The target is a CENP-V/GFA domain-containing protein from Gammaproteobacteria: MADVKYPISGSCQCGGVSYQLLAAPKAVVACHCRECQKLSTSAFSITAFVEEENIRFNGPLASWSRVADSGNVNDAAFCPTCGNRIYHYSKAQPGIIKLKPSNLDDTRIINPTRHVWVS

The starting design is a 66-residue minibinder: SRVMRVYEKYDDLMSADPSRAGFERNAAEYLREYERMRGSFSDLEKKDYMGYFRILREIFFDDFNQ

The two are predicted to dock like this:
């Protein structure tokens, strides 16, 4: 990986929510399913899987919950002011943050190693 | 890292057989491989190995598919 220096910061579109990523994600995956297309308003959504201890959040976060196809509850955190989606979290897999990483200040780490399509 | 290479192997295997039975077989093999290797792992490697197992489960159960 090119000379990426941690921590790297990210923020929502309005700046009210910020975060610092302290280490490289464990994995970066693109999903092309319809729910991910709706979520991202794009052909796919990217998720960076990070250890909870490797990321710090600041500012107010609202949450929205839905039941995933697996039956597990998936919580989505977003900025209550601008709506920018920040991360998802499942209590079924504690300790892993599913970061939506396109709002990172340095996007060189947004390079998915796997693309999945569910249709 | 050697842990990441094992993750990549099992990500490939699970992608090649995404059935429930395939996942259960590959997940069991991933954990058996952990038991064989853990004696040579540092504490960080043990944690990292199990962190990747959680990611493999998230991918299979489609829990990030929102």
């Amino acid at each position: 990986m090119a000379d990426v220096k941690y921590p790297i910061s990210g923020s929502c579109q309005c700046g009210g929510v910020s975060y610092q990523l302290l280490a490289a994600p464990k994995a970066v995956v693109a999903c092309h399913c319809r729910e991910c297309q709706k979520l991202s308003t794009s052909a796919f959504s990217i998720t960076a899987f990070v250890e909870e201890e490797n990321i710090r959040f600041n500012g107010p976060l609202a949450s929205w919950s839905r039941v995933a196809d697996s039956g597990n509850v998936n919580d989505a955190a977003f900025c209550p002011t601008c709506g920018n989606r920040i991360y998802h979290y499942s209590k079924a897999q504690p300790g892993i943050i599913k970061l939506k990483p396109s709002n990172l200040d340095d996007t060189r780490i947004i390079n998915p190693t796997r693309h999945v399509w569910v249709s | 890292s050697r842990v990441m290479r094992v993750y990549e192997k099992y990500d490939d295997l699970m992608s090649a057989d995404p059935s429930r039975a395939g996942f259960e077989r590959n997940a069991a093999e991933y954990l058996r491989e952990y038991e064989r290797m853990r004696g040579s792992f540092s504490d960080l490697e043990k944690k990292d190995y199990m962190g990747y197992f959680r990611i493999l489960r998230e991918i299979f159960f489609d829990d990030f598919n929102q």

Nothing here is measured: structures and outcomes alike are computed predictions. The site lies mostly on target strands, where nonpolar Val29, Phe49, Ile96 and Val116 sit among charged Lys26, Glu51, Lys98 and Arg114. The binder engages it mainly through helix 3 and the tail that follows, while helix 1 reaches target Arg114. Each trial modifies the reference, the best design so far.

Trial 1 swaps Gly51 to Phe and Arg54 to Lys in helix 3. The computed result is much tighter binding. Glycine only grazes target Lys26, whereas the ring rests against Lys26, Phe49, Val50, Glu51 and Ile96, plausibly covering exposed surface. The lysine turns arginine's marginal contacts into packing with target Gln93 and Ile96 and a hydrogen bond to the Pro94 backbone. Either swap may be responsible, and both enter the reference.

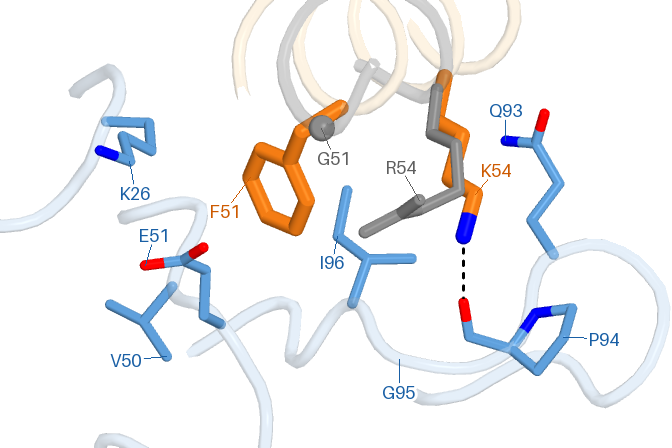
Gly51 to Phe and Arg54 to Lys, with old side chains gray, new ones orange, and target residues including Lys26, Gln93 and Ile96 blue. In every panel, a dashed line is a polar contact in that particular model; some don't hold up in repeat predictions, and the text doesn't count them.

Trial 2 evaluates Phe51 to Ile with Glu58 to Arg, and the modelled binder is far looser than the reference. Isoleucine keeps only target Lys26 and Glu51. Binder Glu58, also in helix 3, forms a salt bridge with target Lys98, so arginine probably replaces attraction with repulsion.

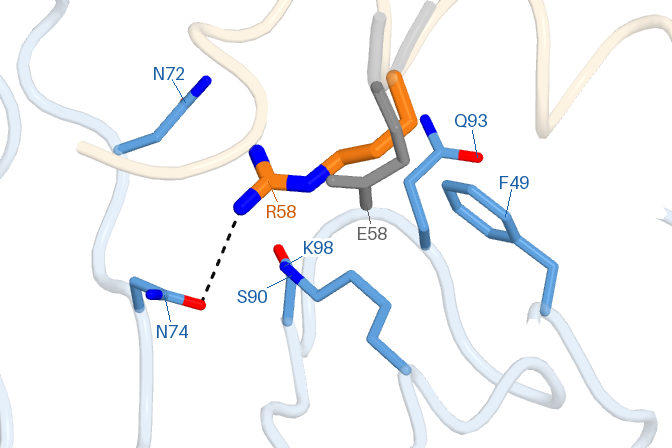
Glu58 to Arg near target Phe49, Gln93 and Lys98.

In trial 3, the predicted effect of Phe51 to Met and Tyr52 to Met is detrimental. Met51 misses target Phe49 and Val50, and Met52 loses tyrosine's hydrogen bond to the backbone of target Lys26. Flexible chains may fit this surface less well than rings.

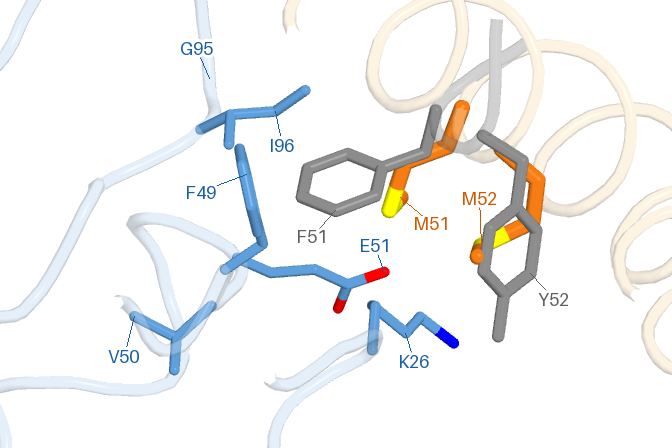
Phe51 to Met and Tyr52 to Met near target Lys26 and Phe49.

In trial 4, Ile55 to Leu with Asp62 to Ala weakens predicted binding. Leucine, in helix 3, retains target Phe49 and adds Ala27, while tail residue 62 moves from target Cys33 to Val116 and Trp117. Binder Ile59 loses target Val116, so the new contacts may come at the expense of existing ones.

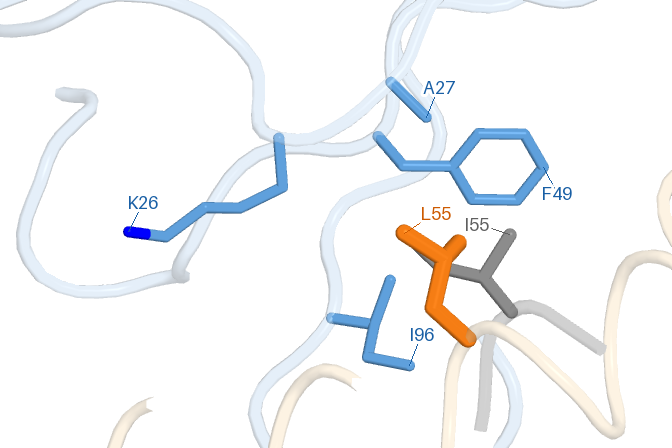
Ile55 to Leu near target Ala27 and Phe49.

Trial 5, Asp11 to Pro with Asn65 to Tyr, is expected to weaken the complex. Proline removes a salt bridge to target Arg114 and may distort helix 1. In the tail, tyrosine trades a hydrogen bond to target Lys100 for a backbone bond to His88, and binder Phe64 leaves target Thr47 and Phe49.

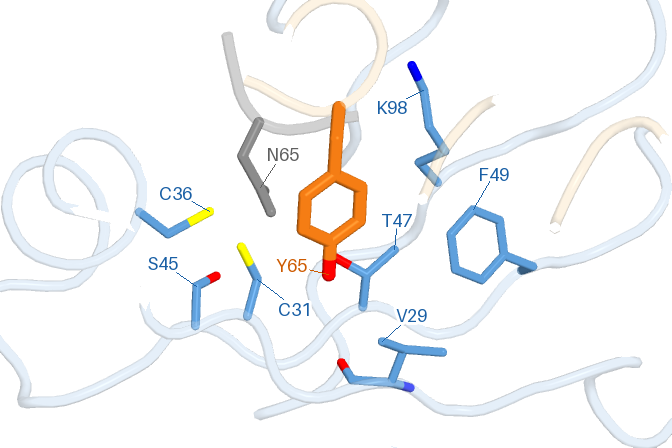
Asn65 to Tyr near target Cys31, Cys36 and Thr47.

For trial 6, Tyr52 to Arg and Glu58 to Lys, the computation gives much weaker binding. The binder cannot be placed reliably, so its new contacts are unknown. Repulsion is plausible, since the original residues touch target Lys26 and Lys98.

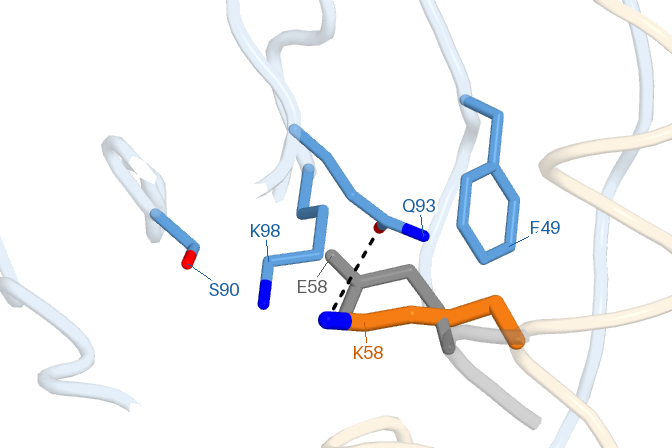
Glu58 to Lys with target Phe49 and Lys98.

Trial 7 tests Glu58 to Asn with Asn65 to Ser, and predicted binding is about as tight as the reference's. Asn58 still touches target Phe49 and hydrogen-bonds to Gln93 and Lys98, suggesting that the salt bridge is dispensable. Ser65 only brushes the target, giving up the bond to its Lys100. Neither swap is kept.

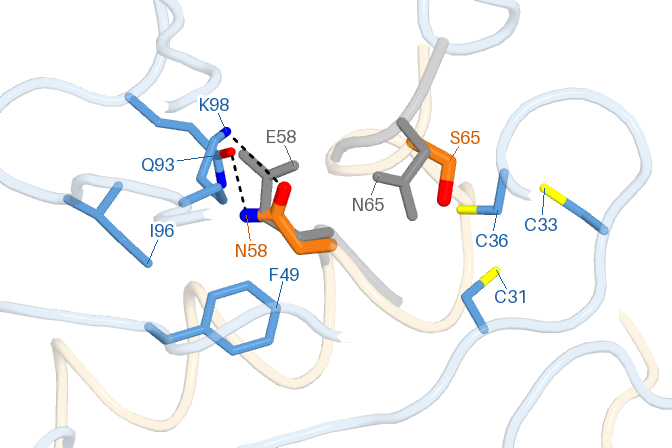
Glu58 to Asn and Asn65 to Ser near target Lys98 and Cys36.

In trial 8, the modelled effect of Lys54 to His and Glu58 to Pro is strongly detrimental. No dependable placement emerges to show what becomes of the contacts with target Pro94 and Lys98. Proline lacks the backbone hydrogen that a helix uses for bonding, so it may disrupt helix 3.

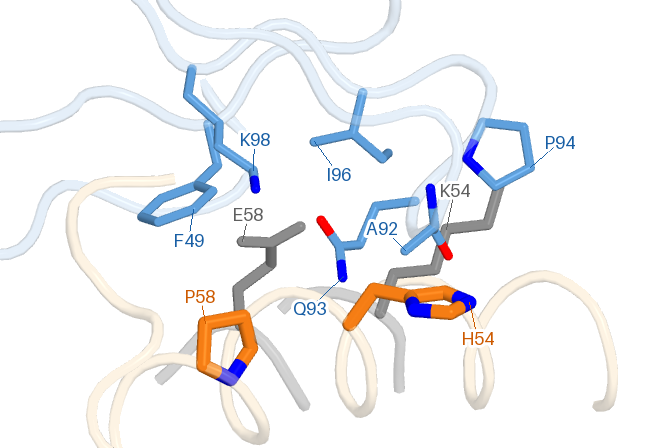
Lys54 to His and Glu58 to Pro with target Gln93, Pro94 and Lys98.

In trial 9, Glu58 to Ile with Asn65 to His leaves predicted binding about unchanged, and the reference stands. Isoleucine lies against target Phe49, Gln93, Ile96 and Lys98, so nonpolar packing may compensate for the salt bridge. Histidine touches target Cys33 and Trp117 instead of Cys36 and Leu39.

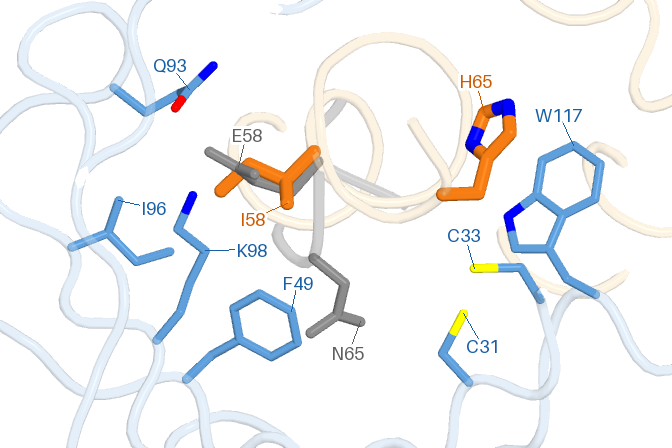
Glu58 to Ile and Asn65 to His near target Phe49, Ile96 and Trp117.

Trial 10, Glu58 to Phe with Gln66 to Phe, is expected to loosen the complex. Phe58 keeps packing but cannot make glutamate's polar bonds. The binder's end residue moves from target Glu35 and Ala68 to Cys31, Thr47 and Phe49, a rearrangement that may cost more than it gains.

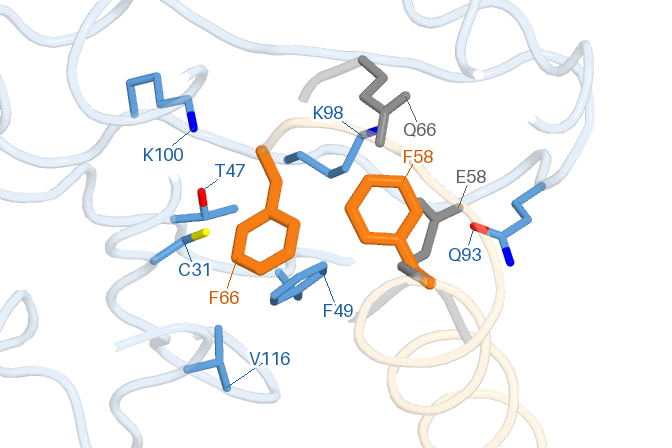
Glu58 to Phe and Gln66 to Phe near target Phe49 and Lys98, with the old binder overlaid on the new pose.

Trial 11 swaps Tyr7 to Val and Lys54 to Thr, and computed binding is much weaker. In helix 1, a faint contact with target Ala27 disappears. The shorter threonine still meets target Gln93 and Ile96 but loses the hydrogen bonds to Gln93 and Pro94. These modest changes do not fully explain so large a drop.

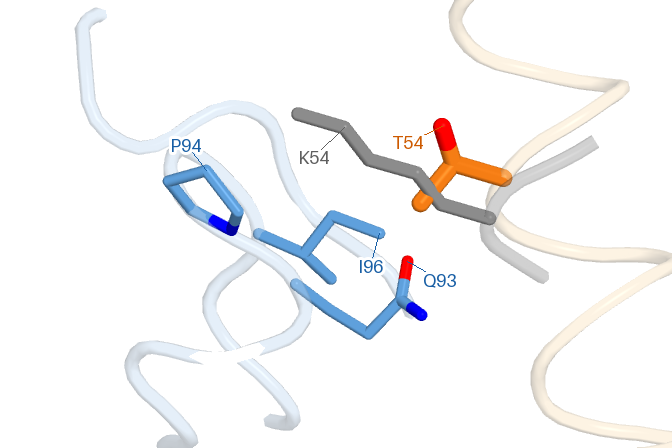
Lys54 to Thr near target Gln93, Pro94 and Ile96.

Trial 12 examines Phe61 to Pro with Asn65 to Gly, giving a far looser binder in the prediction. The original residues contact target Ser70, Cys36 and Lys100, but the variant's position is uncertain. Proline may disturb the end of helix 3, and glycine may make the tail too mobile.

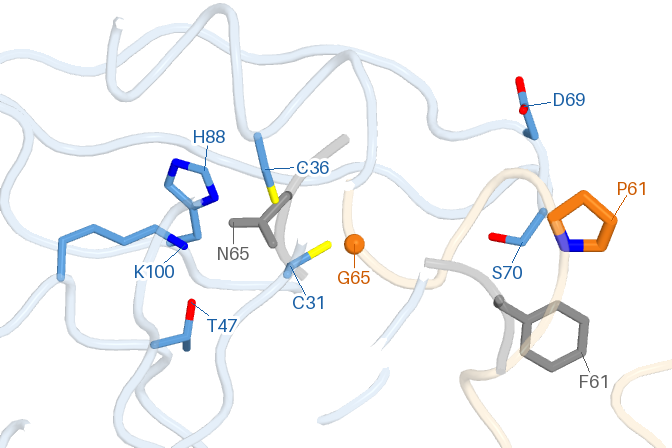
Phe61 to Pro and Asn65 to Gly, overlaid on the earlier pose, with target Ser70 and Cys36.

In trial 13, the predicted effect of Glu58 to Ile and Phe61 to Tyr is roughly neutral, and neither is kept. Isoleucine again exchanges polar bonds for packing around target Phe49 and Ile96. Tyrosine loses the contact with target Ser70, which therefore seems expendable.

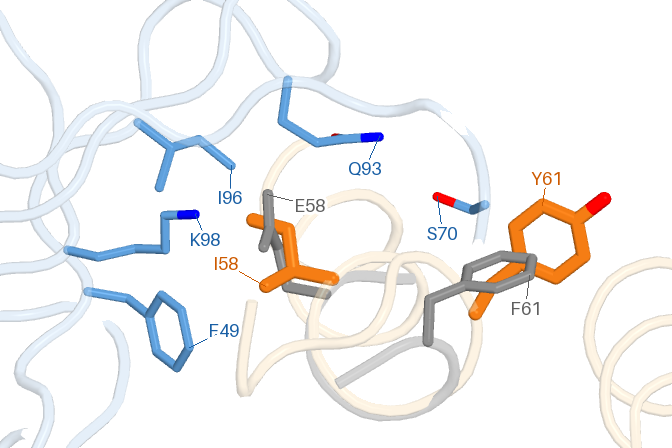
Glu58 to Ile and Phe61 to Tyr with target Phe49, Ser70 and Ile96.

In trial 14, Ile55 to Leu with Arg57 to Glu greatly weakens modelled binding. Leucine keeps target Phe49, but glutamate loses arginine's hold on target Gln93, and binder Phe51 and Tyr52 shed contacts too. Helix 3 may be seated less well. Both trials with Leu55 fare poorly, though neither isolates it.

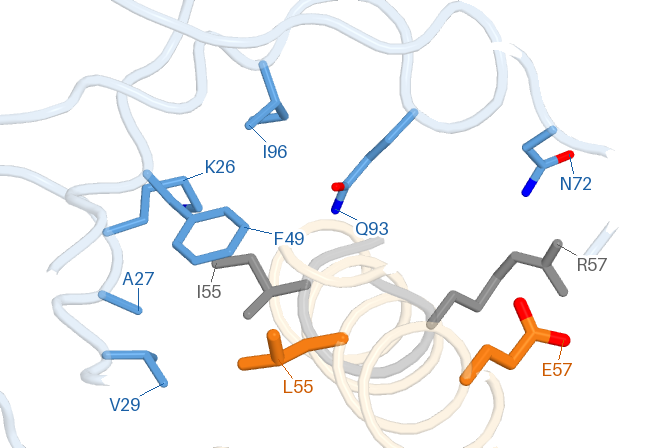
Ile55 to Leu and Arg57 to Glu with target Phe49 and Gln93.

Trial 15, Phe51 to Ile with Asp63 to Pro, is expected to leave the complex about as strong, so the reference stays. Isoleucine again covers less surface, and tail residue 63 exchanges hydrogen bonds to target Ser70, Asn72 and Asn74 for contact with Trp117. The binder shifts, perhaps compensating. Tolerance of Ile51 here points toward Arg58 as the main liability in trial 2.

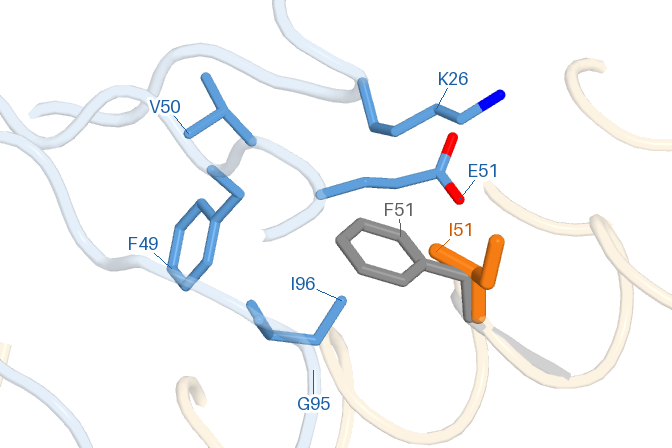
Phe51 to Ile near target Lys26, Phe49 and Glu51.

For trial 16, Ser15 to Gln and Arg57 to Phe, the computation gives tighter binding. In the reference, Ser15 has no stable partner, while the longer glutamine reaches from helix 1 to target Val116 and Trp117, bonding to the latter's backbone. Phe57 gives up a hydrogen bond but lies against target Gln93 and Ser70. Added coverage at either position could explain the gain, and both swaps carry forward.

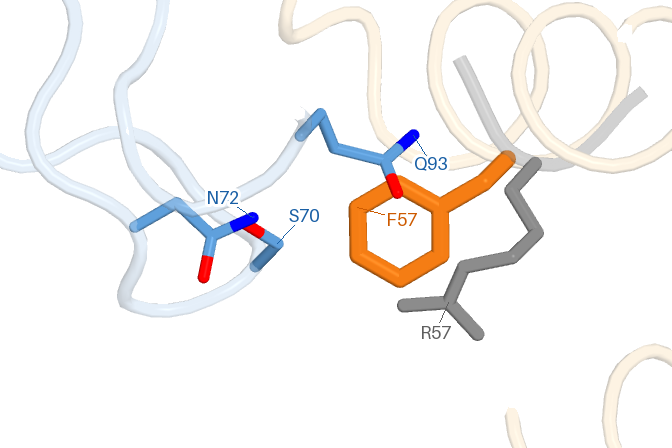
Arg57 to Phe near target Ser70, Asn72 and Gln93.

Trial 17 evaluates Asp11 to Phe with Leu44 to Arg, and the result is predicted to bind more tightly than the updated reference. Phe11 trades the salt bridge with target Arg114 for packing against Val29, Arg114 and Val116, a largely nonpolar patch that should suit a ring. In helix 3, Arg44 replaces an unengaged leucine and pairs with target Glu51, despite the nearby positive charge of Lys26. The binder also shifts, and both swaps are kept without separate credit.

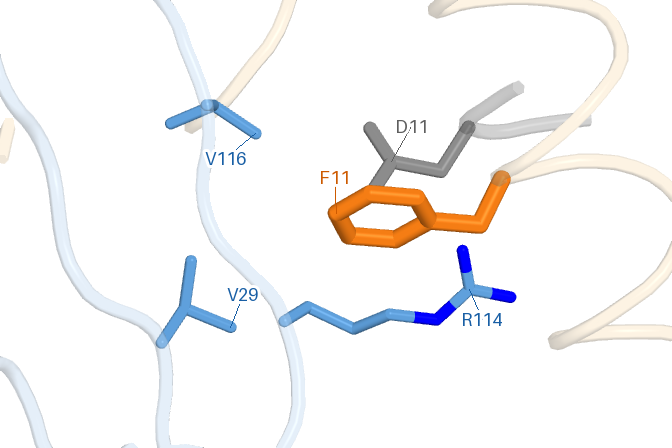
Asp11 to Phe near target Val29, Arg114 and Val116.

The best design combines the swaps of trials 1, 16 and 17, and is predicted to bind far better than the start, with a confidently modelled interface: SRVMRVYEKYFDLMQADPSRAGFERNAAEYLREYERMRGSFSDREKKDYMFYFKILFEIFFDDFNQ

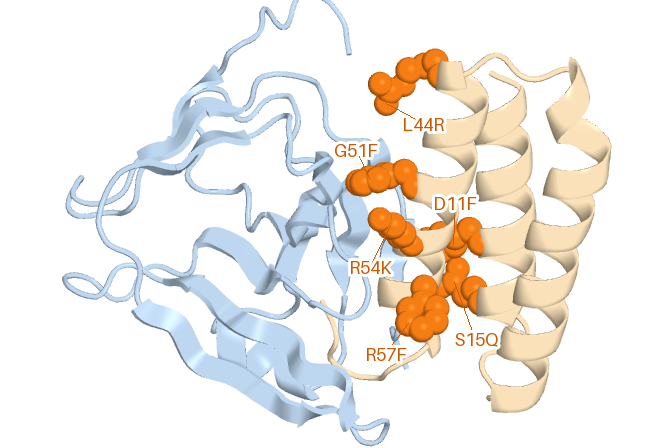
The final complex, with the target pale blue, the binder pale orange, and side chains that differ from the start as orange spheres.

The predictions favor a binder whose helix 3 covers the target's Lys26, Phe49 and Ile96 with aromatic and branched side chains, here Phe51, Tyr52, Ile55 and Ile59. Binder Lys54 and Phe57 engage the target loop around Gln93, while binder Arg44, Lys47 and Asp48 supply salt bridges. On helix 1, they favor a ring at 11 and a long polar side chain at 15, facing target residues 114 to 117. Because every swap comes paired, these individual preferences remain inferences.

Binder position 58 accepts Glu, Asn or Ile, and the tail tolerates Ser or His at 65. The predictions argue against positive charge at 58 beside target Lys98, proline within the helices, and the combinations that shorten Lys54, replace Tyr52, or introduce Leu55 or Glu57.